# Mutating a nanobody against a Herbaspirillum DUF1566 protein

The target, a DUF1566 domain-containing protein from Herbaspirillum: MQTETTIEACGAKLTVSTEALFKAWLQQQFAPAVPVTHFGLPALAEGEVYAGVILTEDGRPSHHLVLLPGESEDINHADAIEWAKSISGELPTRNEQSLLFANAKKHFEQRAYWSQELHSEDGWAWCQYFSDGYQGYDRTSHALRARAVRRLPI

The starting nanobody: QVQLQESGGGLVQAGGSLRLSCAASGSILSIYNVDWDRQAPGKQRELVATISLKEPDKYADSVKGRFTISRDNAKNTVYLQMNSLKPEDTAVYYCNAYPPFESVPFSDYWGQGTQVTVSS

This is the structural model for those sequences.
């Protein structure tokens, strides 16, 4: 295996350690620079759960979805949004909740959890029931459970 | 066209009990979520209790252990049993019914309310 790699682009050459180049390229693709634990996968902090890749509407990768540790058990929608920010995350979208149900269901109570998404009618927001994955809505003044995610762009 | 009607309010001494009813003109209460809200004079409307199809019953902290929400599908009626009433429970009580599923057009239903007055 070569220990060095020479890259040529736009008339420039760069010679570096093959391992260093690979690590640097991975970090730049997944800014901010976060150590990776596996080839092509993001590094996870303690208590985080990898939930998979969210796709754009045209089928391209959008981001890695990571479930953050911690939960709020009894929180209205506006406070849930602020709570998620306080732990450096966000409430999931409905698509993200579907992925969480598919890949991380065991990390949820069989209860309703807020999505970040508001309904088109004022005073309502979307939620997902983790008992069966059904997506409904509730009054934003009601208290549901909440969990937060972070996103790593691809 | 669905109409909700609350009943069962009135004057009661502290420590007493009342049972509120929310009846619908259509058979929607067997498949809808139903809230009881209340509004005291000069205060914002607040959630009291919720009965839903997919979640456990929920109660405001101020009423837990004293109030019980229930549903009788045969009578198309939701009840709020209010025990150990306190003067601070004095308010107009409203029922609100809304589907747990997307509806077009979106609709939820409110009753006109029933007065509960708890005397000391």
């Amino acid at each position: 295996m070569q220990t060095e790699t020479t890259i040529e682009a736009c008339g420039a050459k760069l010679t570096v350690s093959t391992e260093a180049l690979f690590k640097a390229w991975l970090q730049q693709q997944f800014a901010p620079a976060v150590p990776v634990t596996h080839f092509g996968l993001p590094a996870l902090a303690e208590g985080e759960v990898y939930a998979g890749v969210i796709l754009t509407e045209d089928g391209r990768p959008s981001h890695h979805l990571v479930l953050l540790p911690g939960e709020s058990e009894d929180i209205n929608h506006a406070d849930a949004i602020e709570w998620a920010k306080s732990i450096s995350g966000e409430l999931p979208t409905r698509n993200e909740q579907s992925l969480l149900f598919a890949n991380a269901k065991k990390h949820f109570e069989q209860r309703a959890y807020w999505s970040q998404e508001l309904h088109s009618e004022d005073g309502w927001a979307w939620c997902q029931y983790f008992s069966d994955g059904y997506q409904g809505y509730d009054r934003t003044s009601h208290a549901l459970r909440a969990r937060a995610v972070r996103r790593l762009p691809i | 066209q669905v109409q909700l009607q609350e009943s069962g309010g009135g004057l009661v001494q502290a420590g007493g009990s009342l049972r509120l009813s929310c009846a619908a003109s259509g058979s929607i209460l067997s498949i809808y979520n139903v809230d009881w809200d209340r509004q005291a004079p000069g205060k914002q409307r607040e959630l009291v209790a919720t009965i839903s199809l997919k979640e456990p019953d929920k109660y405001a902290d101020s009423v837990k252990g004293r109030f019980t929400i229930s549903r009788d599908n045969a009578k198309n009626t939701v009840y709020l049993q209010m025990n150990s009433l306190k003067p601070e429970d004095t308010a107009v009580y409203y029922c609100n019914a809304y589907p747990p599923f997307e509806s077009v057009p979106f609709s939820d239903y409110w009753g006109q309310g029933t007065q509960v007055t708890v005397s000391s």

The site consists mostly of strands and adjoining loops. Here the target offers aromatic rings (Trp124, Trp126, Tyr129, Tyr134, Tyr137), positive charges (Arg111, Arg139), negative charges (Glu121, Asp132, Asp138) and the polar ring of His142. Numbering runs sequentially along each chain and follows no antibody scheme.

All structures and outcomes here are computed rather than measured, so read every effect on binding as a prediction. Each mutant is made from, and compared with, the best design so far, called the reference.

## Phenylalanine 106 to asparagine

Phe106, in the binder's CDR3 loop, rests against the target's His119, Glu121, Trp124 and Tyr137. The mutant underperforms the reference by a wide margin in silico. No reliable binding arrangement emerges, probably because a small polar amide cannot replace a ring in this largely aromatic patch.

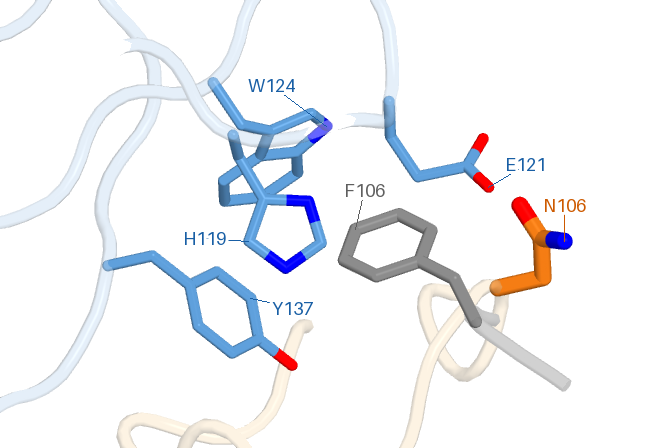
Phenylalanine 106 (gray) to asparagine (orange), with target His119, Glu121, Trp124 and Tyr137 in blue. Each close-up shows one of several predicted models, with close polar atoms joined by dashes; the text goes by what most predictions agree on, which may be fewer bonds.

## Aspartate 35 to glutamate

Asp35 in CDR1 forms a salt bridge with target Arg139 and a hydrogen bond with target His142. The mutant performs on a par with the reference and is not kept. The longer acid preserves both interactions, which may explain the tie. Arg139 also gains a salt bridge with binder Asp108 while losing binder Asp37 and Trp110.

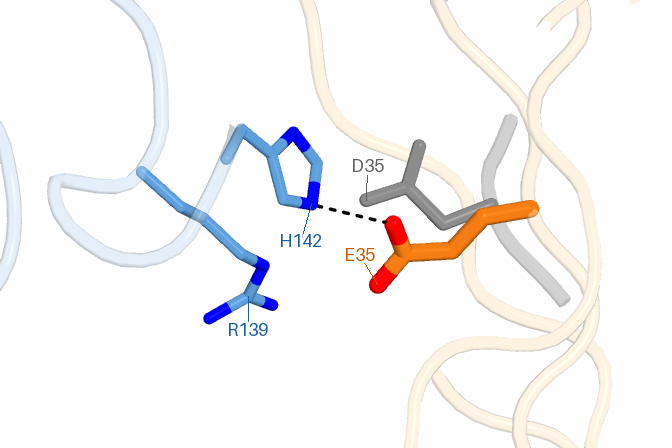
Aspartate 35 to glutamate, beside target Arg139 and His142.

## Lysine 54 to glycine

Lys54 in CDR2 lies against target Tyr129 and Tyr134 and pairs with target Asp132. In silico, this mutant underperforms badly, and it cannot be placed with confidence. Glycine offers neither a hydrocarbon stem for the rings nor a charge for the acid, and both losses may matter.

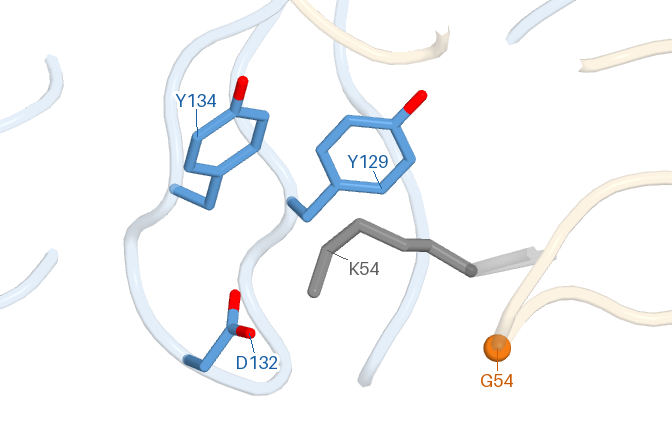
Lysine 54 to glycine, overlaid on the reference pose, with target Tyr129, Asp132 and Tyr134.

## Proline 56 to aspartate

Pro56 in CDR2 sits against target Arg111. The aspartate mutant underperforms the reference. It does form a salt bridge with Arg111, so proline may supply something more valuable, such as a backbone restraint that shapes the loop.

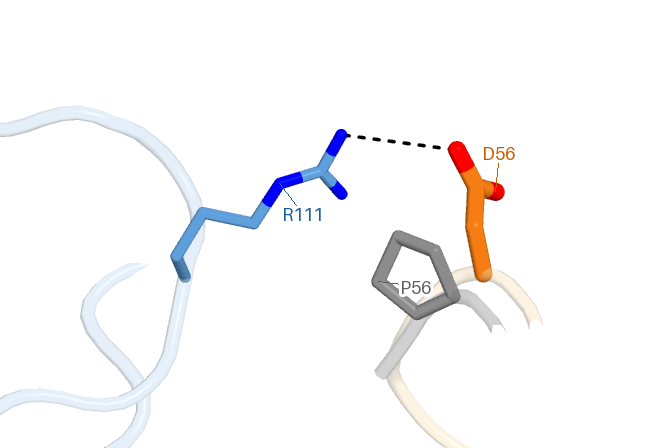
Proline 56 to aspartate, beside target Arg111.

## Glutamate 55 to tryptophan

Glu55 in CDR2 touches target Arg111 and Ala112 and hydrogen-bonds to the Ala112 backbone. The computed result falls far below the reference. No convincing complex forms, plausibly because tryptophan is too bulky here and cannot reproduce the carboxylate's hydrogen bond.

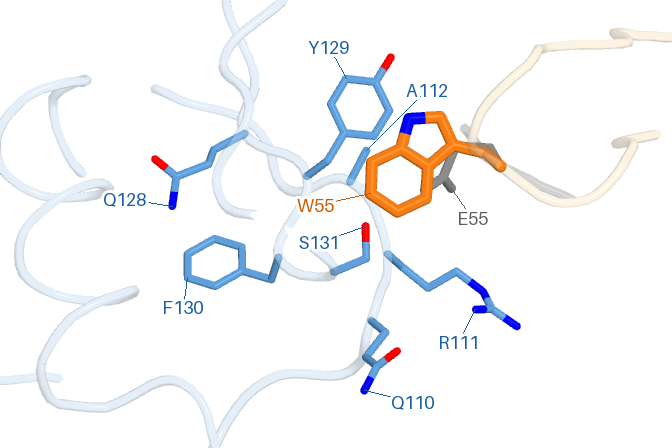
Glutamate 55 to tryptophan, overlaid on the reference pose, with target residues including Arg111, Ala112 and Tyr129.

## Tyrosine 98 to threonine

Tyr98 in CDR3 contacts the target's Trp124 and His142 and hydrogen-bonds to its Asp138. Predicted performance is about level, so tyrosine stays.

Thr98 retains only Trp124. The binder's Asn96 and Phe101 lose hydrogen bonds and its Asp108 leaves Trp124, while its Lys58 gains a salt bridge with target Asp74. That gain may offset the losses, or the lost contacts may contribute little.

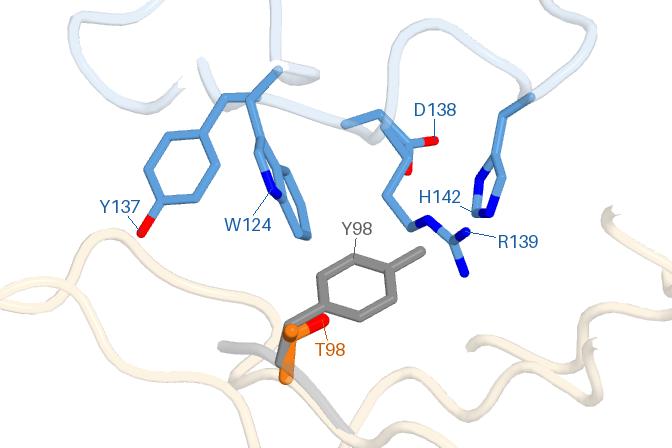
Tyrosine 98 to threonine, with target Trp124, Tyr137, Asp138, Arg139 and His142.

## Proline 56 to methionine

A flexible, nonpolar chain replaces the ring that meets target Arg111. This mutant underperforms in silico. Met56 only grazes the arginine, and it presumably loosens the backbone too.

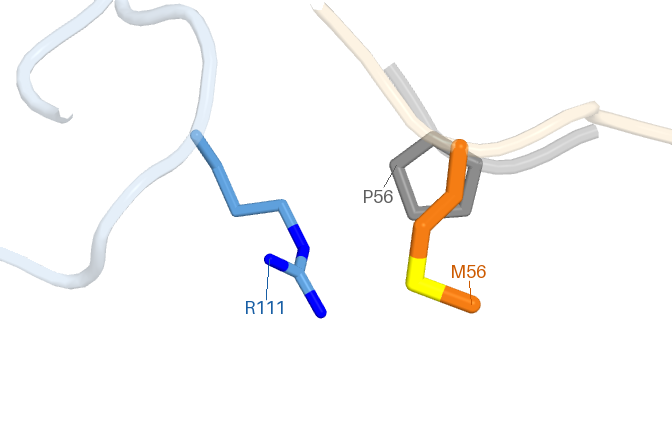
Proline 56 to methionine, beside target Arg111.

## Aspartate 35 to arginine

This mutation reverses the charge of the binder residue that bonds with target Arg139 and His142. The mutant greatly underperforms the reference and finds no dependable pose. Since glutamate is tolerated, repulsion from Arg139 is a likely cause, perhaps along with crowding.

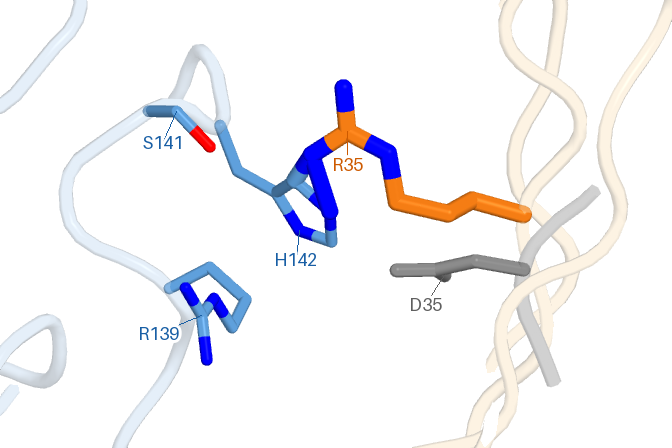
Aspartate 35 to arginine, with target Arg139, Ser141 and His142.

## Proline 56 to valine

Valine, compact and branched, takes proline's place against target Arg111. The reference outperforms it in silico. Val56 makes scant contact with the arginine, suggesting that a nonpolar side chain of similar size cannot stand in for proline's geometry.

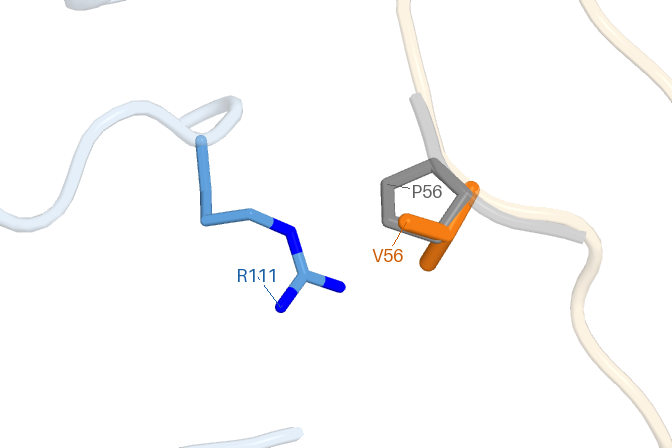
Proline 56 to valine, beside target Arg111.

## Proline 56 to phenylalanine

Here the proline touching target Arg111 becomes an aromatic residue. The mutant underperforms the reference. Phe56 does lie against the arginine, so keeping that contact appears insufficient, which again points to the backbone.

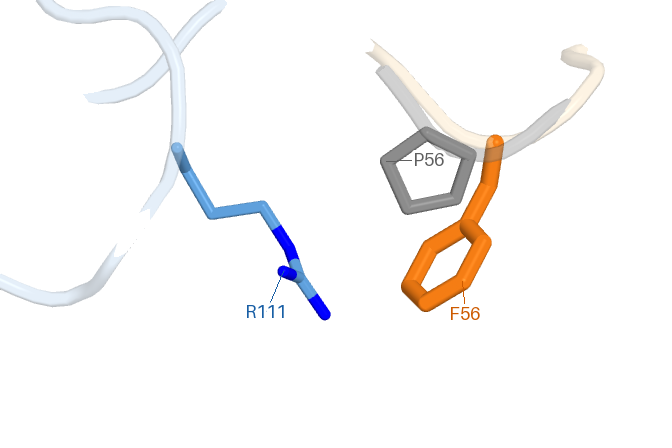
Proline 56 to phenylalanine, beside target Arg111.

## Proline 56 to glutamine

Glutamine puts a neutral amide where proline meets target Arg111. It underperforms severely in silico, with no trustworthy placement on the target. Lost loop restraint could contribute, but the contacts do not explain why glutamine fares worse than the other replacements.

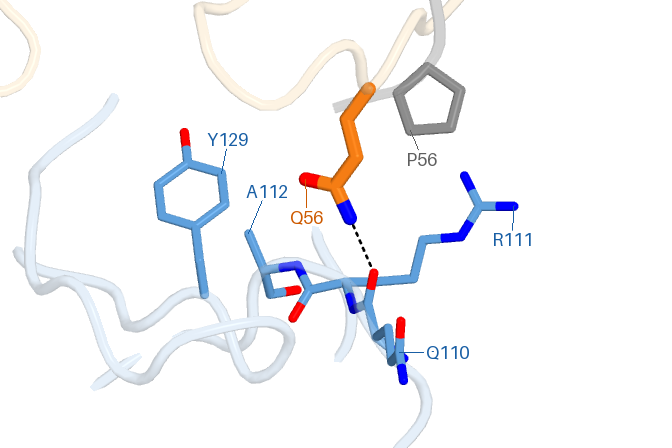
Proline 56 to glutamine, with target Gln110, Arg111, Ala112 and Tyr129.

## Asparagine 33 to tryptophan

Asn33 in CDR1 has no consistent contact with the target. The mutant underperforms, leaving the starting design as the reference. Trp33 reaches target Tyr129 and Asp138, while binder Asp108 loses target Trp124. The large ring may buy its contacts by disturbing the fit elsewhere.

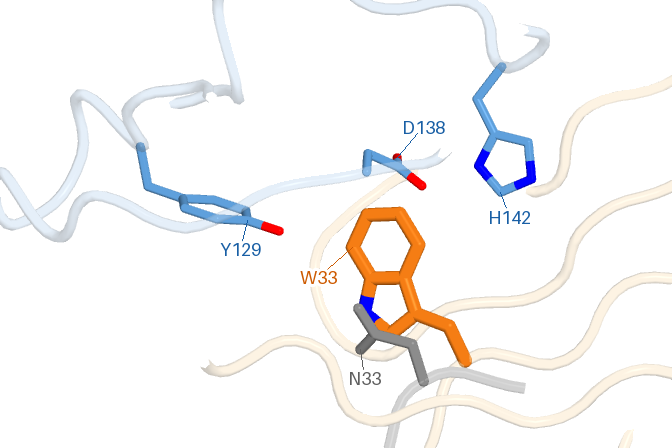
Asparagine 33 to tryptophan, with target Tyr129, Asp138 and His142.

## Serine 52 to arginine

Ser52 in CDR2 has no lasting partner on the target. This mutant outperforms the reference in silico and replaces it.

Arg52 forms a salt bridge with target Asp138 and a hydrogen bond with target His142, so the gain probably comes from reaching polar groups that serine cannot. Target Arg139 also trades its salt bridges with binder Asp35 and Asp37 for one with binder Asp108.

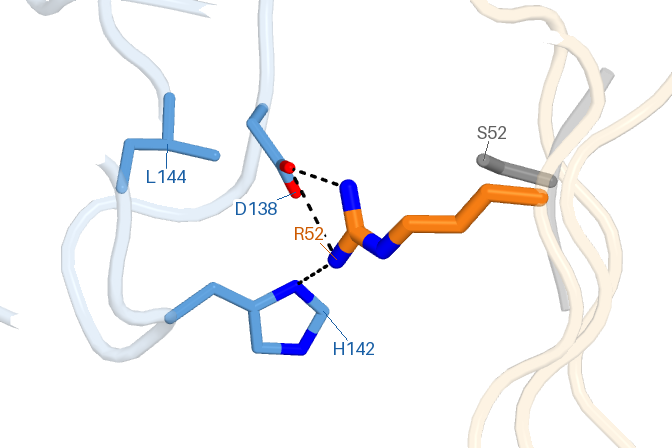
Serine 52 to arginine, with target Asp138, His142 and Leu144.

## Proline 99 to glutamine

Pro99 in CDR3 only brushes target Tyr137. By a large computed margin, the mutant outperforms the reference, so Gln99 is carried forward alongside Arg52.

The Gln99 backbone hydrogen-bonds to Tyr137. Binder Pro100 now rests against that tyrosine and makes a backbone-to-backbone hydrogen bond with it, and binder Phe101 meets target Tyr129. In exchange, the binder's Phe101 and Glu102 give up contacts with Tyr137, and its Asp35 loses target His142. Proline lacks a backbone NH and restricts the chain, so removing it probably lets CDR3 settle along the target strand. Glutamine's side chain may matter less.

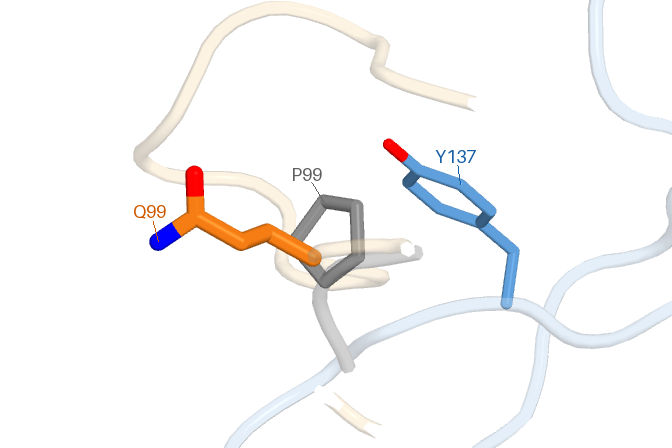
Proline 99 to glutamine, beside target Tyr137.

## Arginine 52 to tyrosine

Binder Arg52 pairs with target Asp138 and hydrogen-bonds to target His142. The mutant roughly matches the reference in silico, and arginine is retained. Tyr52 hydrogen-bonds to both partners and leans on Asp138, suggesting that reach and hydrogen bonding matter more than charge. Other shifts complicate that reading: the binder's Asp35, Tyr98 and Phe106 regain contacts, while its Pro100 no longer packs against target Tyr137.

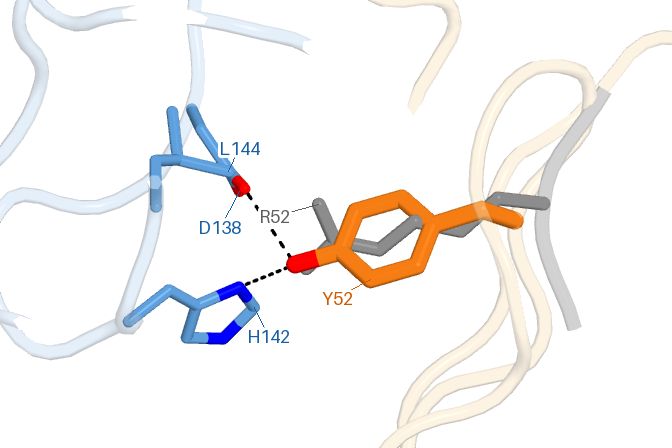
Arginine 52 to tyrosine, with target Asp138, His142 and Leu144.

## Aspartate 108 to phenylalanine

Asp108 in CDR3 touches target Trp124 and forms a salt bridge with target Arg139. The prediction is essentially unchanged, and the reference stands. Phe108 lies against both residues, so ring packing may substitute for charge pairing. Binder Asn96 loses its hydrogen bond to Arg139, while binder Asp35 and Phe106 recover target His142 and His119, respectively.

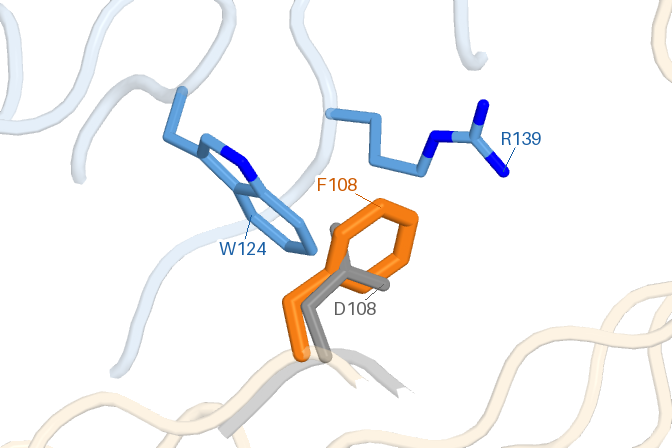
Aspartate 108 to phenylalanine, beside target Trp124 and Arg139.

## The final design

The best design combines serine 52 to arginine with proline 99 to glutamine. It far outperforms the starting nanobody in silico, and its interface is modelled with confidence.

Its sequence: QVQLQESGGGLVQAGGSLRLSCAASGSILSIYNVDWDRQAPGKQRELVATIRLKEPDKYADSVKGRFTISRDNAKNTVYLQMNSLKPEDTAVYYCNAYQPFESVPFSDYWGQGTQVTVSS

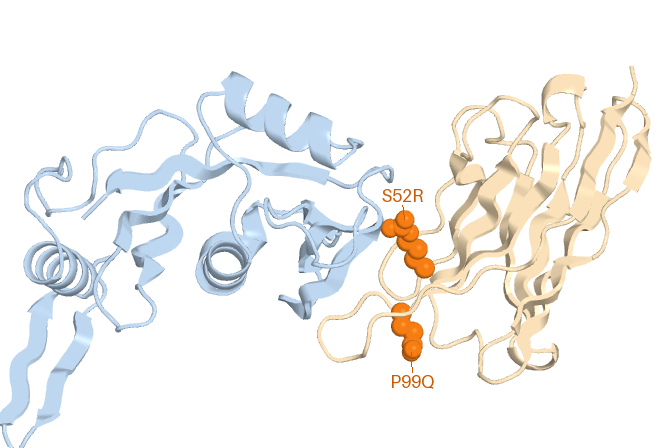
The final complex, with the target pale blue, the binder pale orange and the changed side chains, Arg52 and Gln99, as orange spheres.

## What this target wants from a binder

The predictions favor an interface carried by CDR2 and CDR3. In CDR2, they favor a long hydrogen-bonding side chain at 52, arginine or tyrosine, that reaches target Asp138 and His142. They also favor keeping Lys54 against target Tyr129, Tyr134 and Asp132, Glu55 at the backbone of target Ala112, and Pro56, which outperforms every replacement tried.

In CDR3, they favor an aromatic ring at 106 beside target Trp124 and Tyr137, and a backbone at 99 and 100 that can hydrogen-bond to Tyr137. Each proline therefore needs its own judgment, since the one at 56 appears to help and the one at 99 to hinder. There is more latitude at 98 and 108, where threonine and phenylalanine, respectively, are tolerated.

The changes to avoid, all modelled on the starting design, are stripping the side chain from 54, placing tryptophan at 33 or 55, putting a small polar residue at 106, and setting arginine at 35 opposite target Arg139. A new contact alone does not guarantee better predicted binding, because it has to outweigh whatever the mutation takes away.